The target is a GreA-family transcription elongation factor from Oxalobacteraceae.

Target sequence: MKNERYLTQNDAATLSRIAEHLLRMGEVEINAGEQLIDIISTSIILPVDVQRKGYVTLYSTVSYSPVDTEEVRKLTIVCPQDANPQLALISALTPIGLALIGRKALTTVEVALPSKRVEKLKILDVTPLDSTMGELALS

Starting nanobody binder, numbered sequentially along the chain: QVQLQESGGGLVQPGGSLRLSCAASGDISRFNLMGWYRQSPGKQRELVATIFVIANMKHVYSVKGRFTISRENAKNAWYLQMNSLKPEDTGVYYCHAFNIYRGSSWGQGTQVTVSS

Predicted complex (target, then binder):
Amino acid sequence: MKNERYLTQNDAATLSRIAEHLLRMGEVEINAGEQLIDIISTSIILPVDVQRKGYVTLYSTVSYSPVDTEEVRKLTIVCPQDANPQLALISALTPIGLALIGRKALTTVEVALPSKRVEKLKILDVTPLDSTMGELALS
Amino acid sequence: QVQLQESGGGLVQPGGSLRLSCAASGDISRFNLMGWYRQSPGKQRELVATIFVIANMKHVYSVKGRFTISRENAKNAWYLQMNSLKPEDTGVYYCHAFNIYRGSSWGQGTQVTVSS
């Protein structure tokens, strides 16, 4: 079975608003808007009573390792306006953000690189953050 | 579960027009996205047009200016008007709906063939 994506209801709503904005504004990022629509359209929506641990959600912290290495890396997936790569706050609209959003821990995902190469990453652990932490990140 | 049924596909000459219809078995005011995808032979499915309904505000997007999406809430239906059709528009067209609580619903597809 191929890796499916799982979105919380809040993330599905948030990603839909981001996609609408990208597509309405006609920005350079129109391809990312279309990719978000495809992700939303093919994702499974998590029931509200399911634990979010282990699913890559907005503002979750993802530990991962490139499949050819034992190096563990961490990042936090955020909305575009909160991105700060120096603090490992990575926009959901980046290639790695789009590859990770909605994926489960202990699965392998493929990230499209600018050179048309594909990099494989194994998701090791996912720690969600509550909405309070997300609000603080926006201030 | 909402059922979606496409109609209006068929054979048309280059430069011609078609209007696709998607009829939903339930109240479409509950959908956050309503749209159309297509799949040409040997290619991946691709977005054609979509309507966003966010905070009771409607926004529309179409990949091509020749194609226009619209809806009729009273009839639980939405439409794809395709003008100035070209052979590369040939494919199976699927209607799609998305609700943030229940996920996506897809139609079974309708064939559009643009050929002289």

All structures and binding effects described here are computed, not measured.

What does Phe52His do? In the binder's CDR2 loop, Phe52 rests against target Ala19, Glu20, Leu23 and Ile37.

Result: Predicted binding is much weaker, and the starting design remains the baseline. The variant cannot be placed reliably on the target. Histidine is smaller and more polar than phenylalanine, so it probably covers this largely nonpolar patch poorly.

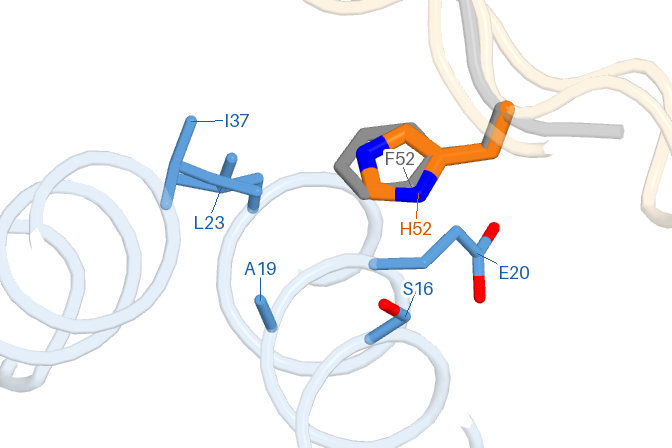
Phe52His laid onto the baseline pose, with the old side chain gray, the new one orange, and target Ala19, Glu20, Leu23 and Ile37 blue. The close-ups each come from a single predicted structure, whose polar contacts are dashed; the text counts only contacts that most of the models share.

How does Ile54Leu+His96Tyr+Ser104Glu fare? Binder Ile54 touches target Arg17 and Glu20. In CDR3, His96 and Ser104 both hydrogen-bond to target Ser41, with Ser104 binding its backbone.

Result: Predicted affinity is far lower, and the mutations are dropped. No dependable pose emerges. Larger side chains may crowd target Ser41, but the trial cannot single out a cause.

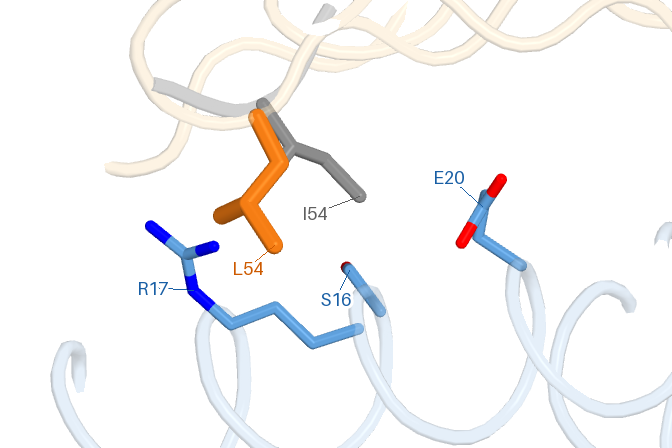
Ile54Leu on the baseline pose, beside target Ser16, Arg17 and Glu20.

What happens with Leu33Asp+Phe52Ser+Ser104Met? Leu33, in CDR1, joins Phe52 against target Ile37, while Ser104 bonds to the backbone of target Ser41.

Result: The baseline stays, as predicted binding is much weaker. The variant's placement is uncertain. Plausibly, aspartate and serine strip away nonpolar contact, while methionine cannot replace the hydrogen bond of a hydroxyl.

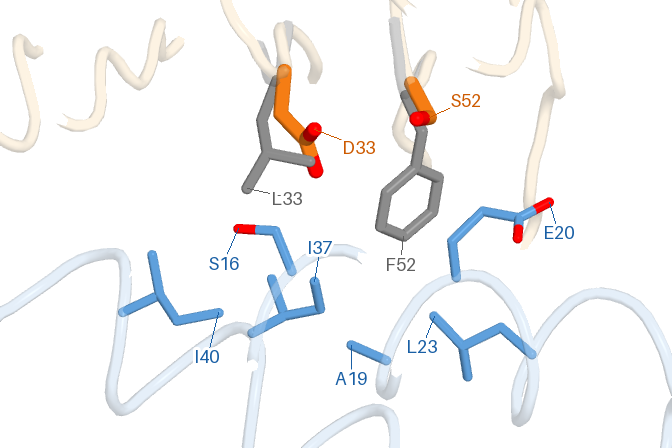
Phe52Ser+Leu33Asp on the baseline pose, near target Glu20, Leu23, Ile37 and Ile40.

What is the effect of Leu33Asn+Ile100Ser+Ser104Leu? Binder Leu33 touches target Ile37, Ile100 in CDR3 meets target Ala12 and Ala13, and Ser104 bonds to target Ser41.

Result: This set gives far lower predicted affinity and is discarded. With no trustworthy pose, the reason is tentative: nonpolar contacts receive polar side chains, and a hydrogen-bonding position receives a nonpolar one.

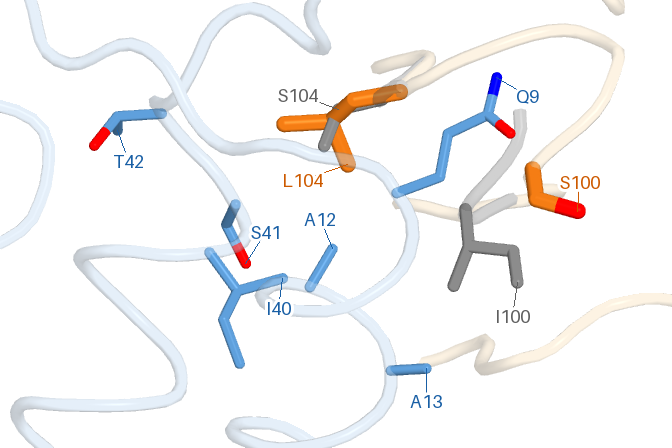
Ile100Ser+Ser104Leu on the baseline pose, near target Ala12, Ala13 and Ser41.

What does Ser104Thr do on its own? The binder's serine hydrogen-bonds to the backbone of target Ser41, and threonine also carries a hydroxyl.

Result: Predicted binding is much weaker, so serine stays. No reliable complex is available to explain the loss. Threonine's extra methyl group, branching close to the main chain, may be hard to accommodate here.

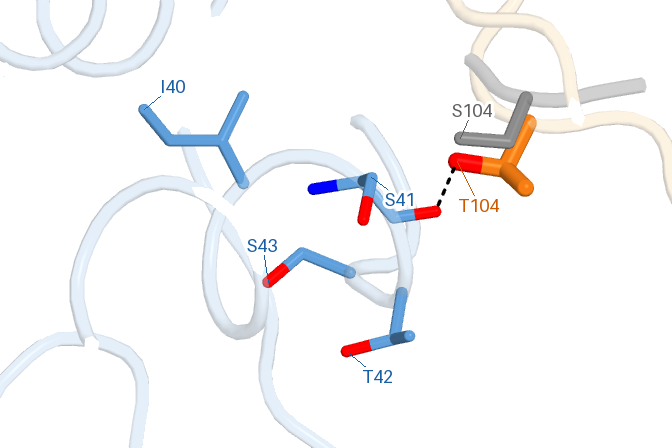
Ser104Thr beside target Ile40, Ser41, Thr42 and Ser43.

What about Ser104Asn? An amide replaces the same hydroxyl, next to the backbone of target Ser41.

Result: Predicted binding is stronger, and this variant becomes the baseline. Asn104 hydrogen-bonds to the backbone of target Ile40, Ser41 and Ser43, where a helix gives way to a loop. Helix ends expose unpaired backbone groups, which an amide can probably bridge better than a short hydroxyl. Binder Trp106 gains a bond to the backbone of target Ser41, while His96 loses its bond to that residue and Ile100 leaves target Ala12.

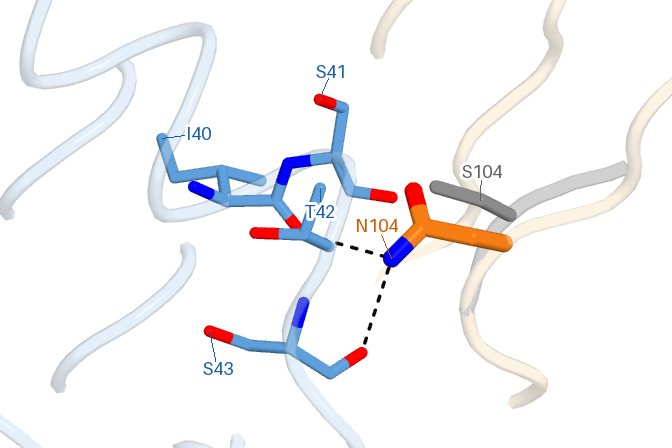
Ser104Asn beside target Ile40, Ser41, Thr42 and Ser43.

How does Leu33Tyr+Phe98Asp+Asn104Asp compare? Binder Leu33 now only grazes target Ile37 and Ile40, Phe98 in CDR3 lies against target Ile40 and Ile45, and Asn104 bonds to the helix end.

Result: Predicted affinity falls sharply, leaving the baseline in place. The pose is unresolved. Aspartate seems ill suited to both its sites, since it brings charge to the target's isoleucines and lacks asparagine's hydrogen-bond donor, but the effects are not separated.

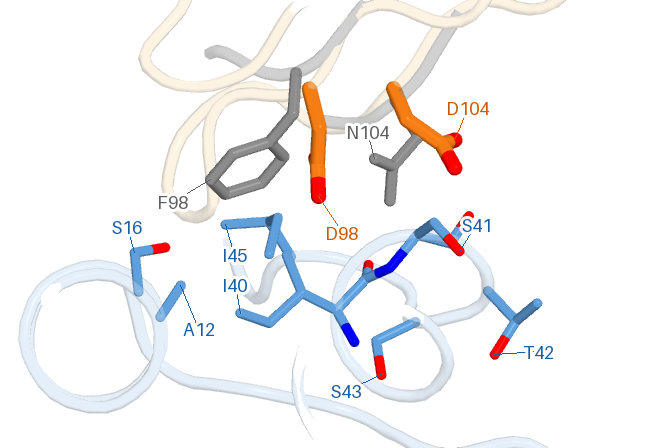
Asn104Asp+Phe98Asp on the baseline pose, near target Ile40, Ser41, Ser43 and Ile45.

What follows from Val53Asp+Lys58His+Tyr101Asn? Val53 and Lys58, in CDR2, have no consistent contact with the target, while Tyr101 in CDR3 leans on target Gln9.

Result: Predicted affinity is higher, and all three mutations enter the baseline. Asp53 and His58 show no lasting contact at this stage, and Asn101 only brushes target Gln9. The contacts do not explain the gain.

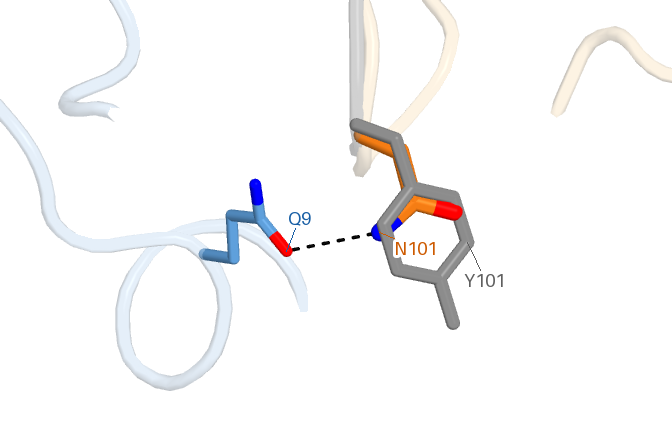
Tyr101Asn next to target Gln9.

What does Asn56Arg do? Asn56 sits in CDR2 without a regular partner on the target.

Result: Predicted binding is about the same, and asparagine is retained. Arg56 finds no partner either, which may be why its charge matters little. Elsewhere, binder Asn101 settles against target Gln9.

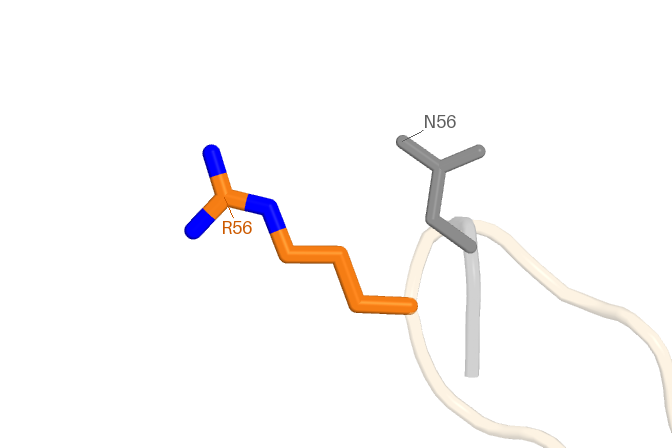
Asn56Arg, with no target residue near enough to be drawn.

How does Ile100Val fare? In the baseline, binder Ile100 touches target Gln9 and Ala13.

Result: There is little change in predicted affinity, so isoleucine stays. The shorter valine keeps target Ala13 but loses Gln9. Binder Asn101 gains packing and a backbone hydrogen bond with that glutamine, perhaps compensating.

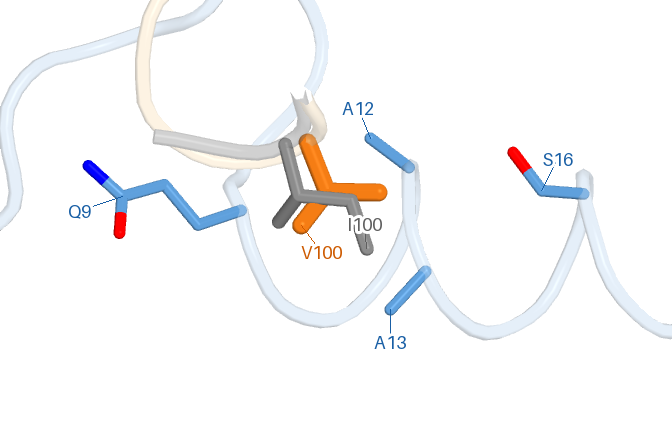
Ile100Val near target Gln9, Ala12, Ala13 and Ser16.

What happens with Asn101Asp? Binder Asn101 makes only glancing contact with target Gln9.

Result: Predicted binding is essentially unchanged, and the baseline stands. Aspartate touches target Gln9 just as lightly, suggesting that its charge can remain in water at the interface's edge.

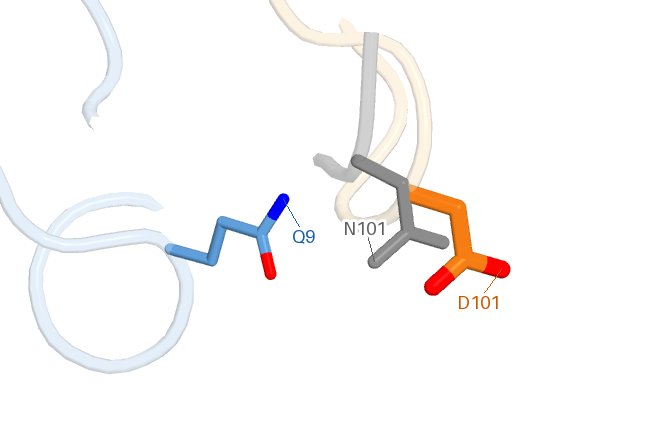
Asn101Asp next to target Gln9.

What is the effect of Phe52Tyr? It adds a hydroxyl to the binder ring that contacts target Ala19, Glu20, Leu23 and Ile37.

Result: Predicted affinity is far lower, and phenylalanine is kept. Tyr52 still meets target Glu20 and Leu23 but loses Ala19 and Ile37. Binder Ile54 gains contact with target Glu20, while Ile100 loses target Gln9. The hydroxyl probably displaces the ring from a nonpolar seat that suits neither its bulk nor its polarity.

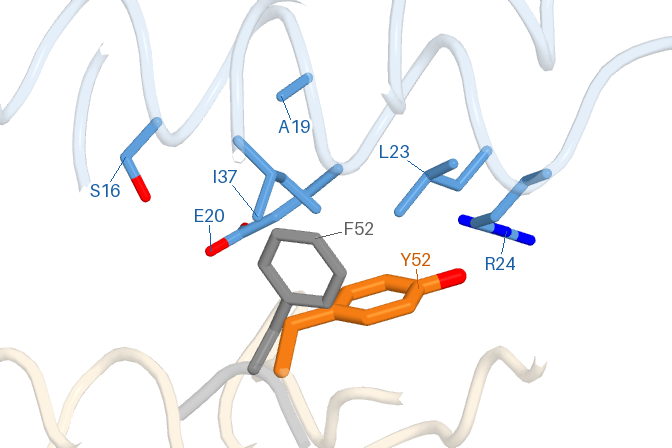
Phe52Tyr among target Ala19, Glu20, Leu23, Arg24 and Ile37.

What about Phe52Pro+Ile100Leu+Asn101Pro? Binder Phe52 covers the patch around target Leu23 and Ile37, Ile100 meets target Gln9 and Ala13, and Asn101 skims that same glutamine.

Result: Much weaker predicted binding rules this set out. No convincing pose is found. Losing the ring at 52 is a likely contributor, given the single mutations there, though the prolines could also distort their loops.

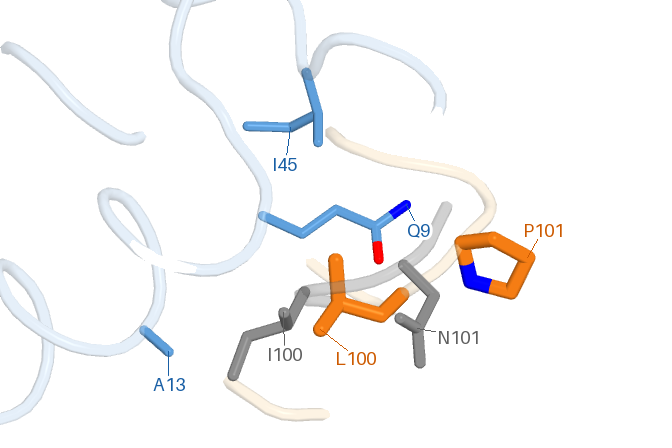
Ile100Leu+Asn101Pro on the baseline pose, near target Gln9, Ala13 and Ile45.

What does Ile54Ser do? In the current baseline, this CDR2 isoleucine lies against target Ser16 and Arg17.

Result: Predicted binding is stronger, and Ser54 joins the baseline. It hydrogen-bonds to target Glu20, and binder framework residue Val60 gains contact with target Glu34. A small hydroxyl-bearing side chain probably suits this polar stretch of helix better than a hydrocarbon, and the distant new contact suggests that the loop also shifts.

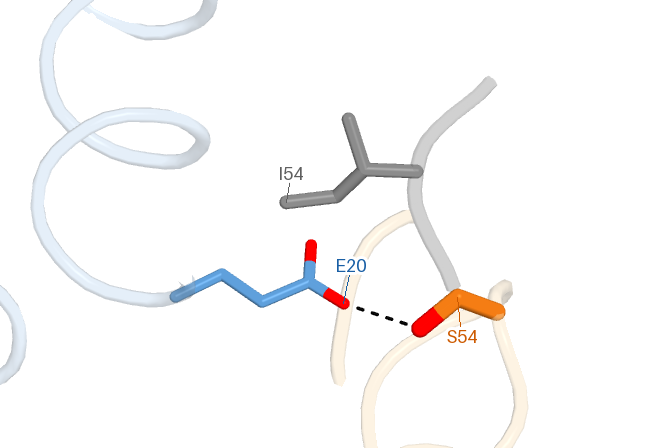
Ile54Ser beside target Glu20, with the earlier binder laid onto the new pose.

How does Asn56Arg+His58Phe+Asn104Ser compare? Binder Asn56 now hydrogen-bonds to target Glu20 and touches Arg24. Binder His58 now touches target Leu23 and bonds to Glu34, while Asn104 still bridges the target's helix end.

Result: Predicted affinity is lower, and none is carried forward. Arg56 forms a salt bridge with target Glu20 but sits near the like charge of Arg24. Phe58 contacts target Leu23, Ile30 and Glu34 without a hydrogen bond, and Ser104 bonds only to target Ser41. Binder Leu47 and Val60 lose target Glu34. Together, these costs seem to outweigh the salt bridge.

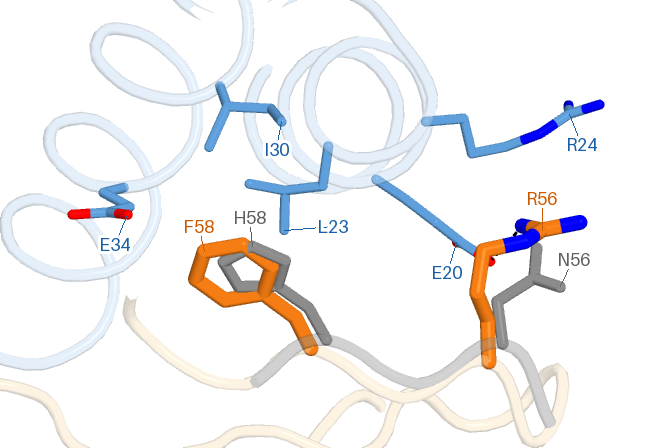
His58Phe+Asn56Arg near target Glu20, Leu23, Arg24, Ile30 and Glu34.

What follows from Asn56Phe+His58Trp+Gly103Ile? Binder Asn56 and His58 bond to target Glu20 and Glu34 respectively, and Gly103 in CDR3 just reaches target Ile45.

Result: The baseline holds, because predicted binding is weaker. Phe56 touches target Glu20, Leu23 and Arg24 but makes no hydrogen bond. Trp58 keeps the bond to target Glu34 and adds Ile30, while binder Ile103 stays marginal. Despite some new packing elsewhere, binder Tyr37 loses its bond to target Asp38, and Val60 and Ile100 lose target Glu34 and Ala13. The added bulk may nudge the whole interface.

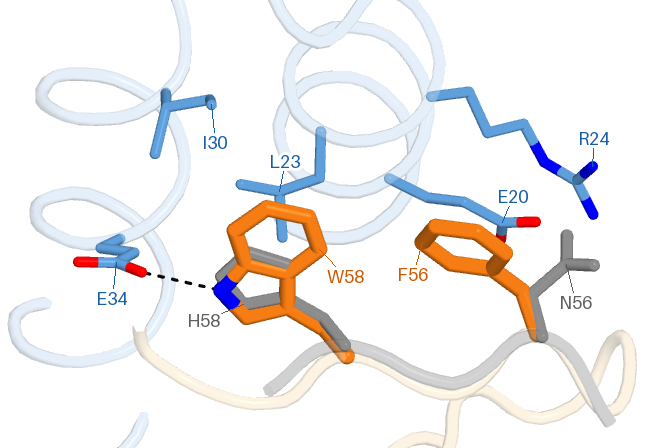
His58Trp+Asn56Phe near target Glu20, Leu23, Arg24, Ile30 and Glu34.

What happens with Ile100Trp? A large aromatic side chain replaces the binder isoleucine touching target Gln9 and Ala13.

Result: Predicted affinity hardly moves, and Ile100 remains. Tryptophan keeps both contacts, and binder Asn101 comes to rest on target Gln9. As valine is also tolerated, this site appears open enough for a range of sizes.

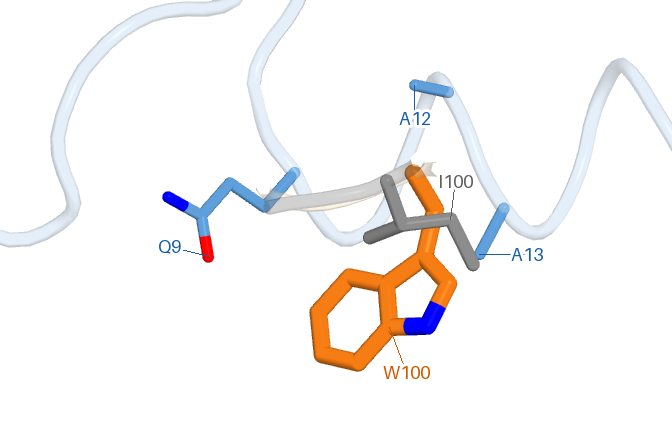
Ile100Trp near target Gln9, Ala12 and Ala13.

How does Phe52Tyr+His58Phe+Ile100Thr fare? Binder Phe52 contacts target Glu20, Leu23 and Ile37, His58 engages target Leu23 and Glu34, and Ile100 meets target Gln9 and Ala13.

Result: Predicted binding is far weaker, and the baseline is unchanged. Tyr52 trades target Ile37 for Arg24, Phe58 has no stable contact, and Thr100 keeps only target Ala13. Other contacts rearrange, and binder Tyr37 loses its bond to target Asp38. Phe52Tyr alone causes a large loss earlier, so it probably contributes here.

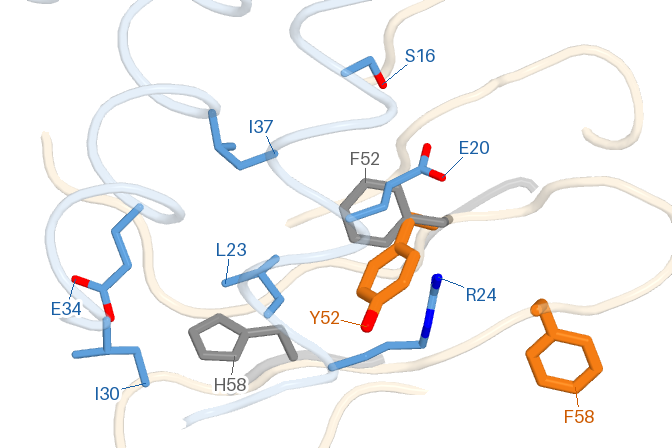
Phe52Tyr+His58Phe near target Glu20, Leu23, Arg24, Glu34 and Ile37.

The best design overall carries Val53Asp+Ile54Ser+Lys58His+Tyr101Asn+Ser104Asn. Its predicted binding is much stronger than that of the start, and its interface is modelled with confidence.

Final sequence: QVQLQESGGGLVQPGGSLRLSCAASGDISRFNLMGWYRQSPGKQRELVATIFDSANMHHVYSVKGRFTISRENAKNAWYLQMNSLKPEDTGVYYCHAFNINRGNSWGQGTQVTVSS

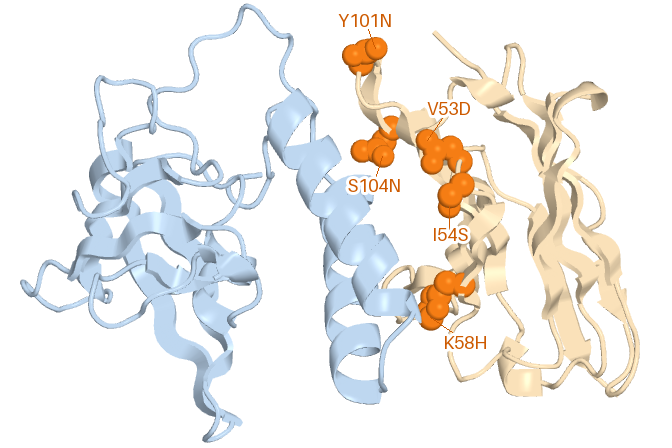
The whole final complex, with the target pale blue, the binder pale orange, and side chains that differ from the start as orange spheres.

Against this target, the predictions favor nonpolar contacts bordered by compact, neutral hydrogen-bonding side chains. The clearest preferences in the binder are phenylalanine at 52, against target Leu23 and Ile37; asparagine at 104, for the backbone of target Ile40, Ser41 and Ser43; and serine at 54, for target Glu20.

Binder Asn56 and His58 bond to target Glu20 and Glu34, and Phe98 covers target Ala12, Ile40 and Ile45, though these positions are tested in those roles only through combined mutations. The unmutated framework takes part too, with Tyr37 bonding to target Asp38 and Ser41, Leu47 and Val60 against target Glu34, and Trp106 against target Ser41. Binder position 100 accepts nonpolar side chains of varied size, and 101 takes asparagine or aspartate. Asp53 sits near the like charge of target Glu20, and its own value is unknown.

The predictions argue against replacing binder Phe52, even with histidine or tyrosine, and against threonine at 104. More tentatively, they disfavor charged or nonpolar residues at 104, polar replacements for Leu33 and Phe98, and bulky side chains at 56 and 58 together.